# Reading the interface between a minibinder and glutaredoxin

The surface this minibinder covers on bacterial glutaredoxin, a small redox protein, has aromatic rings, a proline and exposed backbone at its centre. A lysine and an arginine flank it on one side, and a helix bearing acidic residues lies on the other.

The target sequence is: MTEQTIKNQIEEDIKANKILLFMKGNKMAPQCGFSAQVVQILNNVGIEYETRDVLQDEELRQGIKEYTNWPTIPQLYVNQEFVGGCDIITEMFQSGELQKLISS

The 93-residue binder starts as: SHERVRARLAAHVGEANADELAQGAVREIRALGGSVEVLRELVRVVGAVFGWTRRQVSFYERRVERRPPIPESDAEAERRLLARIDALIARLQ

Folding the sequences together gives this model.
């Protein structure tokens, strides 16, 4: 019941936002280095994106880990698909793959 | 094997920054150099200590497979990893 409600909220957020980052903190004040690194990358790409701060919502924090089957934060979603966490996003940015994915 | 790395990480599993320690440790393993087999073993140790899924462990094991071998002894790689883990633990305190 609670698990179904948070799953539905996550699906709605992912559908409503082309680029959505689940992170610790917010764009202005990331609360861990891994979340800060992804924010820096996305700002460098220069695109609009939405964020959800998992530190403000423990149900969301547990829910997104289960939804994605990926136990760590941050998590980036693009076009309703999980792209990766900090290390994967960093490598994709360095190769240009992230920029191509976002522009598609 | 790798009992020192396992014990060092296990002491911090219950802490609020445990997932940051786990991610930092894997980042340090990927930066070490050394034999691919040893680096994959160390990734599995991190995953086992922090209860990672086979999916996440597999992602990092494959990333190690894509790196060319770097000449460094297995014992030296483990010693360097422990030093970097200690520095990371100190920063997360």
């Amino acid at each position: 019941m609670t698990e179904q409600t948070i799953k539905n909220q996550i699906e709605e957020d992912i559908k409503a936002n082309k680029i959505l980052l689940f992170m610790k903190g917010n764009k202005m004040a990331p609360q861990c280095g891994f979340s800060a690194q992804v924010v820096q990358i996305l700002n460098n790409v220069g695109i609009e994106y939405e964020t959800r701060d998992v530190l403000q919502d423990e149900e969301l924090r547990q829910g997104i880990k289960e939804y994605t089957n990926w136990p760590t934060i941050p998590q980036l979603y693009v076009n309703q698909e999980f792209v990766g966490g900090c290390d994967i996003i960093t490598e994709m940015f360095q190769s240009g793959e992230l920029q191509k994915l976002i522009s598609s | 094997s790798h009992e020192r790395v396992r014990a060092r990480l296990a002491a911090h599993v219950g802490e609020a920054n445990a997932d940051e320690l786990a991610q930092g440790a894997v980042r340090e393993i990927r930066a070490l150099g050394g034999s691919v087999e040893v680096l994959r073993e160390l990734v599995r140790v991190v995953g086992a200590v922090f209860g990672w899924t086979r999916r996440q462990v597999s992602f990092y094991e494959r990333r190690v497979e894509r790196r060319p071998p770097i000449p460094e002894s297995d014992a030296e790689a483990e010693r360097r990893l422990l030093a970097r883990i200690d520095a990371l633990i100190a920063r997360l305190q």

Structures and outcomes alike come from computed predictions here, with no affinity measured. Each variant is compared with the parent sequence, meaning the best design so far. All mutations are in the binder, which faces the target with helix 2, helix 4 and the loops leading into them.

## The charged flanks

What happens with R27->Q/R63->W, which replaces an arginine in each contacting helix? Predicted binding is much weaker. In the parent sequence, R27 lies against the target's F34, hydrogen-bonds to Q37 and forms a salt bridge with D87, while R63 pairs with the target's E91. The variant has no reliable placement, plausibly because two positive charges facing acidic residues are gone.

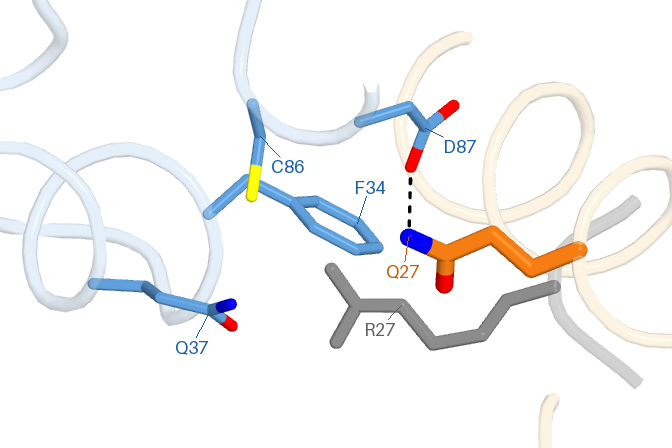
R27->Q beside F34, Q37, C86 and D87, with the old side chain in gray, the new one in orange and target residues in blue. These views use one predicted model apiece and draw its polar contacts as dashes; the discussion ignores those that don't recur across predictions.

How does R27->M/R30->M, a pair of methionines on helix 2, fare? It is predicted to be very harmful, and the binding position becomes uncertain. Methionine keeps much of arginine's reach but has no charge, so it cannot reproduce the salt bridges from R27 and R30 to the target's D87 and E91, respectively.

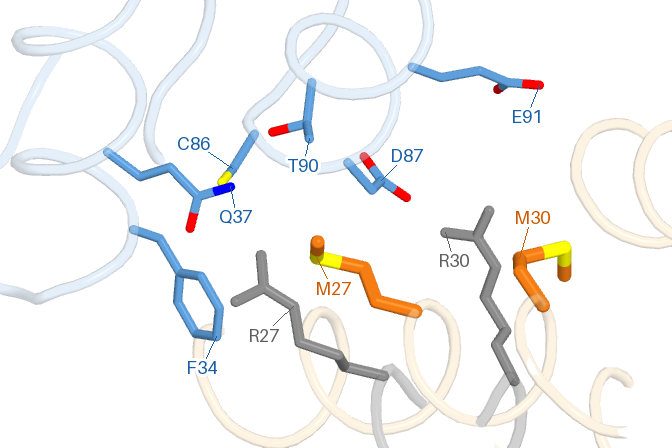
R27->M/R30->M with target residues F34, Q37, D87 and E91.

What does E20->L/R27->H do on the same helix? It sharply reduces predicted binding and leaves no dependable complex. The binder's E20 normally pairs with the target's K24 and rests against C32 and F34. Leucine offers packing without charge, and histidine is shorter than arginine and mostly neutral, so either mutation could be responsible.

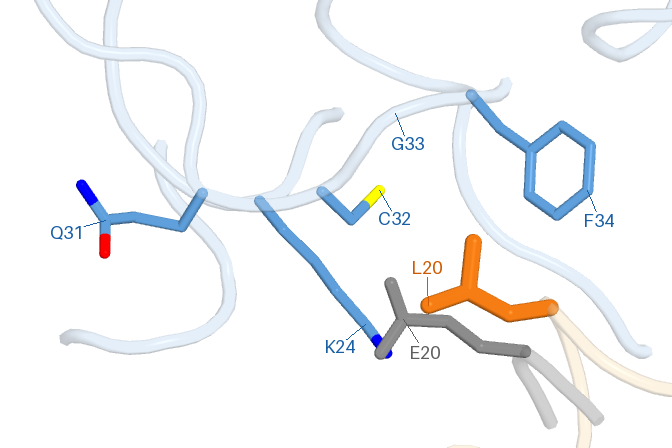
E20->L near the target's K24, C32 and F34.

Suppose helix 4 gains two tryptophans and helix 2 an asparagine, in R27->N/F59->W/R63->W? Predicted binding is far weaker, with no settled orientation. The parent's F59 sits against the target's W70 and I88, where a larger ring may crowd. The arginines facing the target's D87 and E91 also disappear. Every variant so far removes R27, which suggests that it matters, although none isolates it.

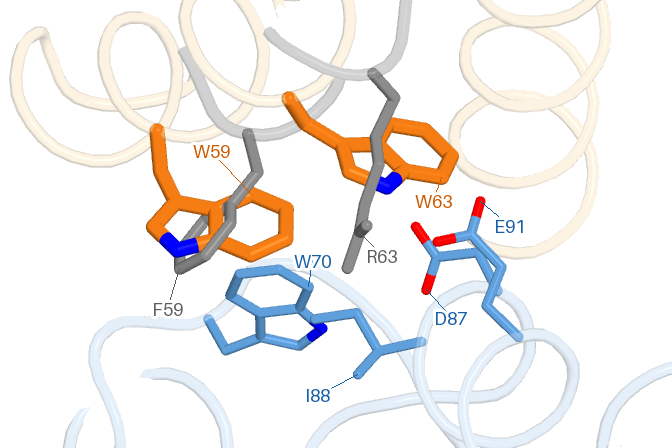
F59->W/R63->W facing target residues W70, D87, I88 and E91.

What follows from D19->Y/T53->Q/R63->K, spread over both helices and a loop? The combination is predicted to be very harmful, and its contacts cannot be trusted. Tyrosine removes the charge through which D19 pairs with the target's K24 and R61. Lysine keeps the charge facing the target's E91 but shortens its reach, while the original T53 only grazes the target's N69 and P71.

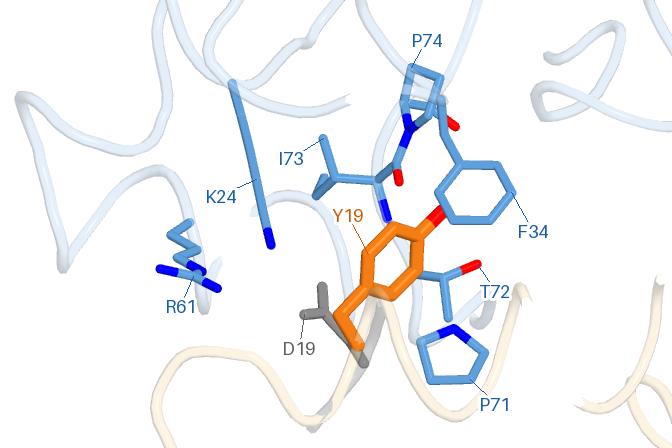
D19->Y laid onto the parent's pose, near the target's K24, R61, T72 and I73.

## The central patch and its rim

How does the binder respond to Q23->Y/Y60->F, one mutation in each helix? Predicted binding is greatly reduced, and no clear docking emerges. Q23 lies against the target's F34 and T72 and hydrogen-bonds to the backbone of I73, while Y60 hydrogen-bonds to the target's D87. Losing the glutamine amide and the hydroxyl at position 60 probably costs both bonds.

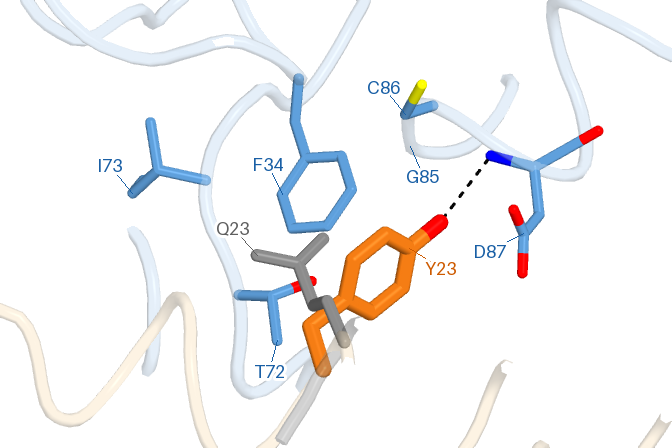
Q23->Y among target residues F34, T72, I73 and D87.

What about W52->F/T53->P/F59->H, in helix 4 and the loop before it? Predicted binding is much weaker. In the parent sequence, W52 covers the target's P71 and T72, and F59 meets its W70 and I88. A polar histidine may suit the latter pair poorly, but without a reliable structure the three mutations are hard to untangle.

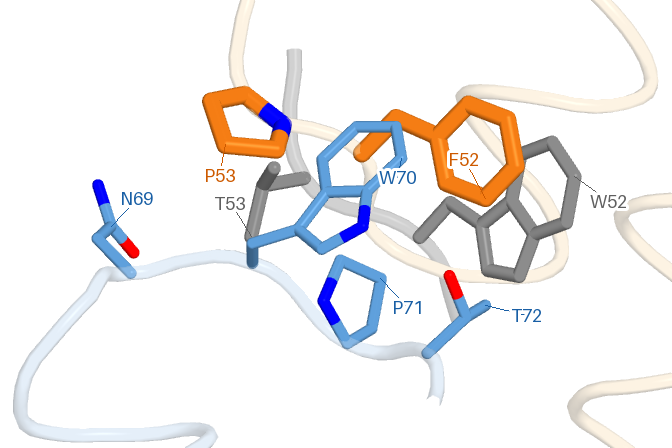
W52->F/T53->P beside the target's N69, W70, P71 and T72.

Does A16->P, in the loop before helix 2, make a difference? It is predicted to be harmful, though less so than the preceding variants. A16 only brushes the target's R61, so its contacts do not explain why the binder's placement becomes doubtful.

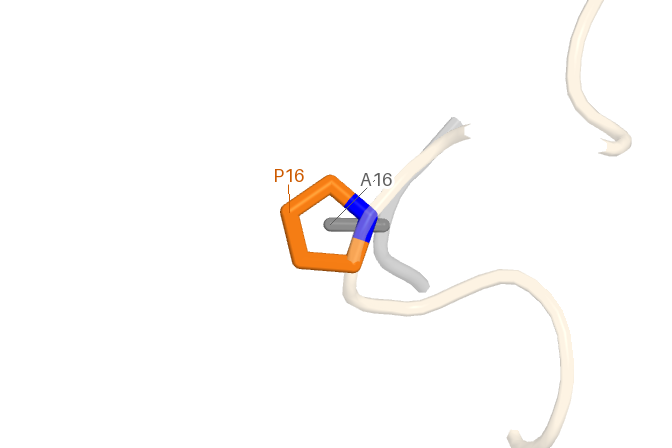
A16->P, with no target residue close enough to be drawn.

What is the effect of E20->H alone on helix 2? Predicted binding is sharply reduced, with no convincing arrangement of the two proteins. Histidine might still lean on the target's C32 and F34, but it cannot supply a negative charge to K24. That salt bridge is the likely loss.

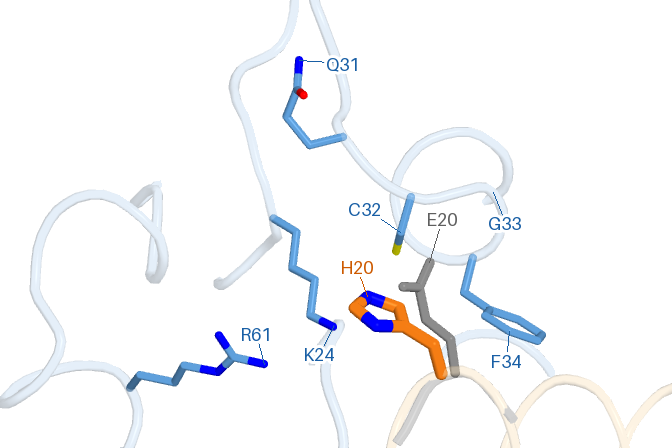
E20->H superimposed on the parent's pose, with target residues K24, C32 and F34.

How is Q56->E, a change of charge with little change of shape, received on helix 4? It is predicted to be very harmful, leaving the complex ill defined. Q56 nestles against the target's W70 and P71 and hydrogen-bonds to T72. Glutamate loses the amide's hydrogen-bond donor and may pay heavily for shedding water there.

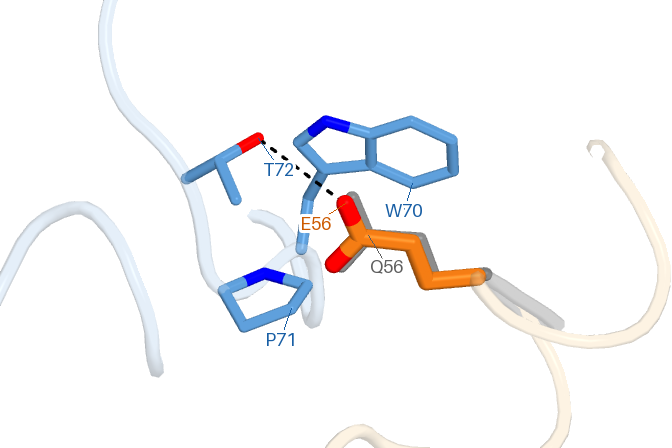
Q56->E next to the target's W70, P71 and T72.

Where does Q23->I/T53->S/F59->L leave the design? Its predicted binding is far weaker and its position unresolved. Isoleucine cannot make Q23's hydrogen bond to the target backbone, and leucine lacks the ring that F59 sets against the target's W70 and I88. Either seems a likelier cause than serine at the lightly engaged loop position.

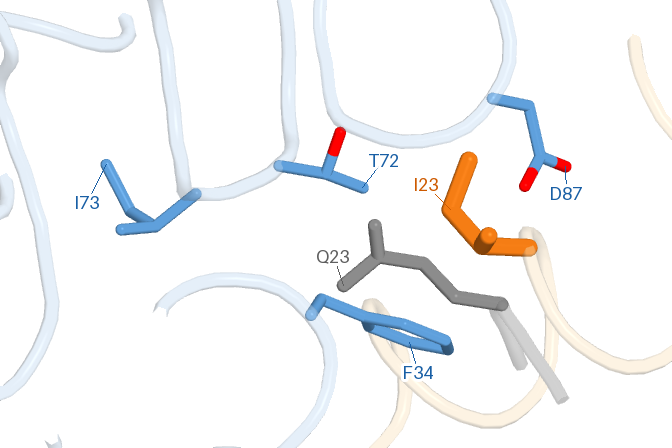
Q23->I with target residues F34, T72, I73 and D87.

What if helix 2 carries only D19->Q? Predicted binding is greatly reduced, and the binder finds no well-defined seat. Glutamine is polar but longer and neutral, so the result suggests that the target's K24 and R61 favor aspartate's compact negative charge.

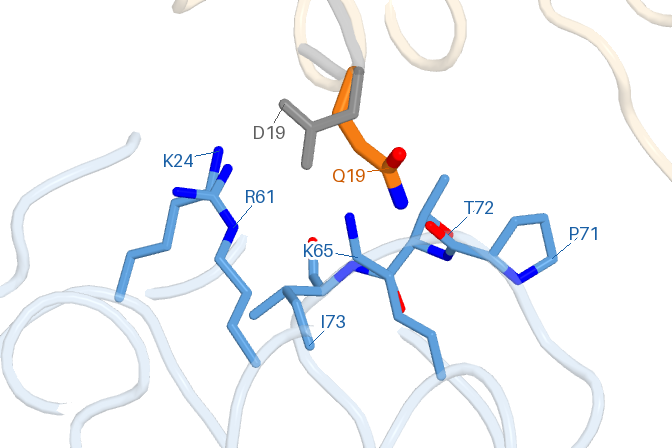
D19->Q overlaid on the parent's pose, near the target's K24, R61 and T72.

What does the loop mutation W52->F do by itself? Predicted binding is much stronger, and this variant becomes the parent sequence. Phenylalanine touches the target's P71 and T72 more lightly than tryptophan does. Elsewhere, the backbone of A16 gains a hydrogen bond to the target's R61, and D19 now meets the target's T72 and bonds to the backbone of I73. R55 loses its bond to the backbone of the target's T68.

The smaller ring may let helix 2 settle closer. The poor showing of W52->F/T53->P/F59->H therefore seems to come from the other mutations or from their combination.

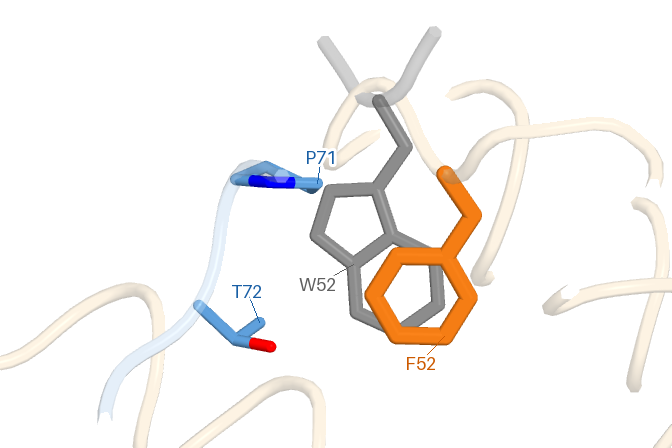
W52->F alongside target residues P71 and T72.

## Helix 2 and the target backbone

With F52 in place, how does Q23->I fare alone? It is predicted to be very harmful. Isoleucine still rests against the target's F34 and T72, but the hydrogen bond to the backbone of I73 is gone. Because the packing survives, this comparison points to the polar bond as glutamine's key contribution.

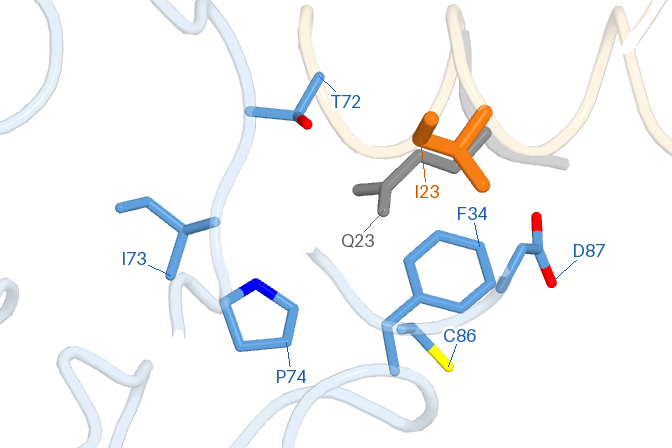
Q23->I beside the target's F34, T72, I73 and P74.

And D19->L, one helical turn away? Predicted binding is much weaker, with no trustworthy fit. In this parent sequence, D19 pairs with the target's K24, touches T72 and bonds to the backbone of I73. Leucine branches much as aspartate does, but its side chain can make neither polar interaction.

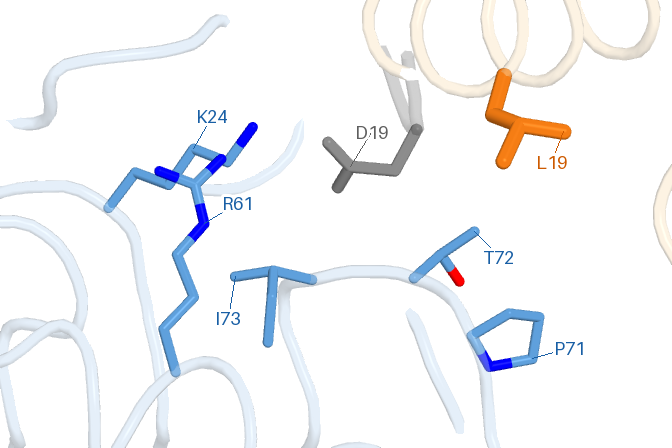
D19->L placed on the parent's pose, with target residues K24, R61, T72 and I73.

What does a small polar side chain do in Q23->S? It greatly reduces predicted binding and leaves the docking uncertain. Serine can hydrogen-bond, but is probably too short to reach the target's I73 or fill the space by F34 and T72. Glutamine appears to provide both the reach and the polarity.

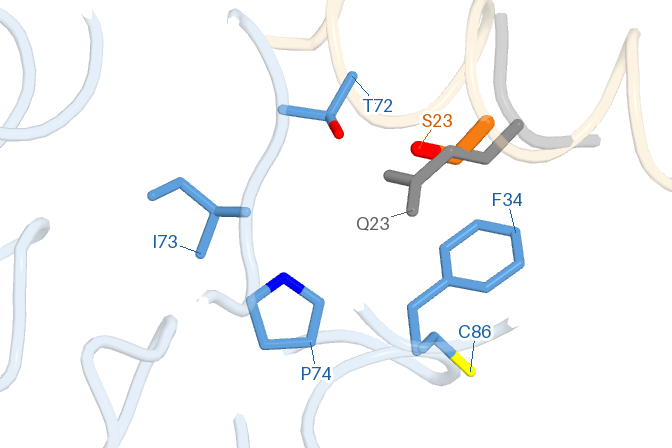
Q23->S near the target's F34, T72 and I73.

## The loops and the edges of the interface

What comes of a proline in each loop, A16->P/T53->P? Predicted binding is improved, and both mutations join the parent sequence. P16 keeps the backbone hydrogen bond to the target's R61, while P53 packs against the target's N69 and P71, which threonine only skims. F52 and R27 gain packing on the target's T72 and D87, respectively. Q56 loses its packing on the target's P71, and R55 switches its hydrogen bond from the backbone of target V83 to that of T68.

Proline may hold these loops in a suitable shape, though neither mutation can take sole credit. A16->P alone is predicted to be harmful in the starting design, so context seems to matter.

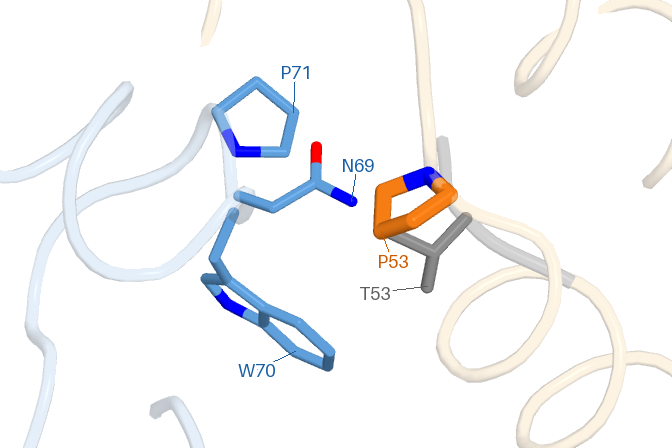
T53->P with target residues N69, W70 and P71.

How does D19->P/Y60->F, with a proline in helix 2, compare? Predicted binding is far weaker, and no reliable complex forms in the model. Proline removes the acid facing the target's K24 and R61 and may distort the helix. Phenylalanine also lacks the hydroxyl that Y60 offers the target's D87, but that mutation is never tested alone.

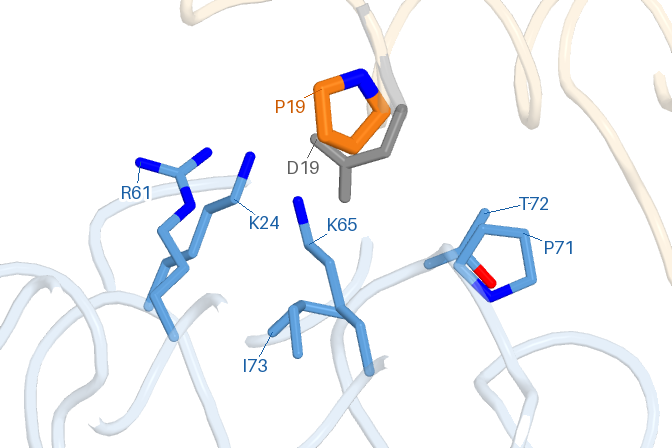
D19->P mapped onto the parent's pose, beside the target's K24, R61, T72 and I73.

What results from R30->L/E37->A/R40->K, on helices 2 and 3? The combination is predicted to be helpful and is carried forward. None of these positions holds a lasting target contact before or after, since R30 has already lost its starting salt bridge. Elsewhere, R66 gains a salt bridge with the target's E91, and R55 returns to the backbone of target V83, leaving T68 and F82. P53 loses its packing on the target's P71. The benefit seems indirect, and these contacts do not establish its cause.

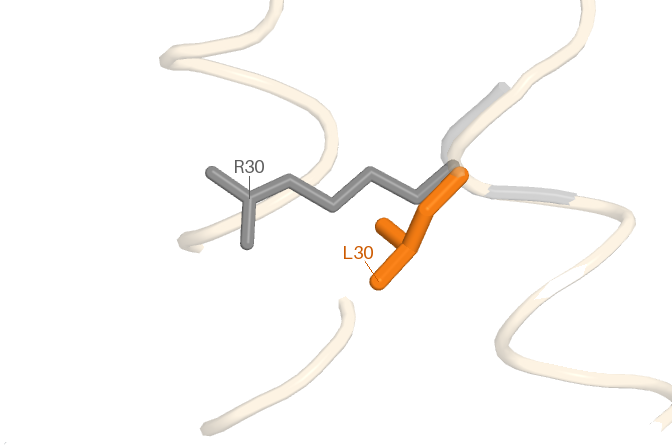
R30->L, with no target residue near enough to be shown.

## The interface as a whole

The best design carries A16->P/R30->L/E37->A/R40->K/W52->F/T53->P. Its interface is confidently modelled, and its predicted binding is much stronger than that of the starting design.

Its sequence is: SHERVRARLAAHVGEPNADELAQGAVREILALGGSVAVLKELVRVVGAVFGFPRRQVSFYERRVERRPPIPESDAEAERRLLARIDALIARLQ

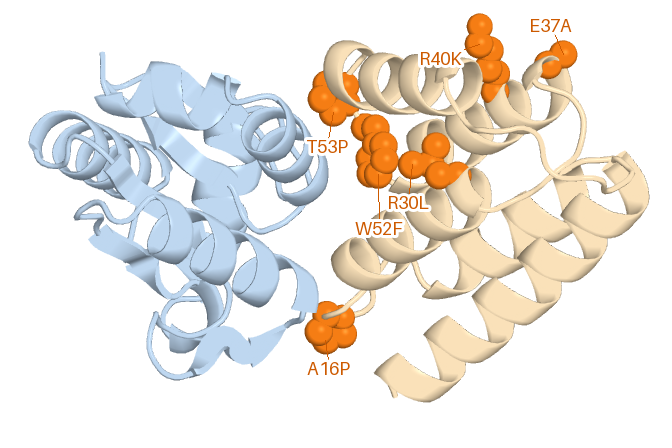
The whole final complex, with the target in pale blue, the binder in pale orange and side chains that differ from the start as orange spheres.

The predictions favor a binder that matches charge on both flanks. The acids D19 and E20 face the target's K24, while R27 pairs with the target's D87, and R63 and R66 with its E91. Single mutations support the acids, whereas the case for the arginines rests on contacts and combined mutations.

At the centre, the predictions favor glutamines: Q23 bonds to the backbone of target I73, and Q56 to target T72. They prefer phenylalanine to tryptophan at position 52 and, with F52 present, prolines together at 16 and 53. The best design also keeps the aromatics F59 and Y60 against the target's helix around D87 and I88.

The mutations the predictions most clearly advise against are those that remove the acid at 19 or 20, shorten Q23 or make it nonpolar, or put a negative charge at 56.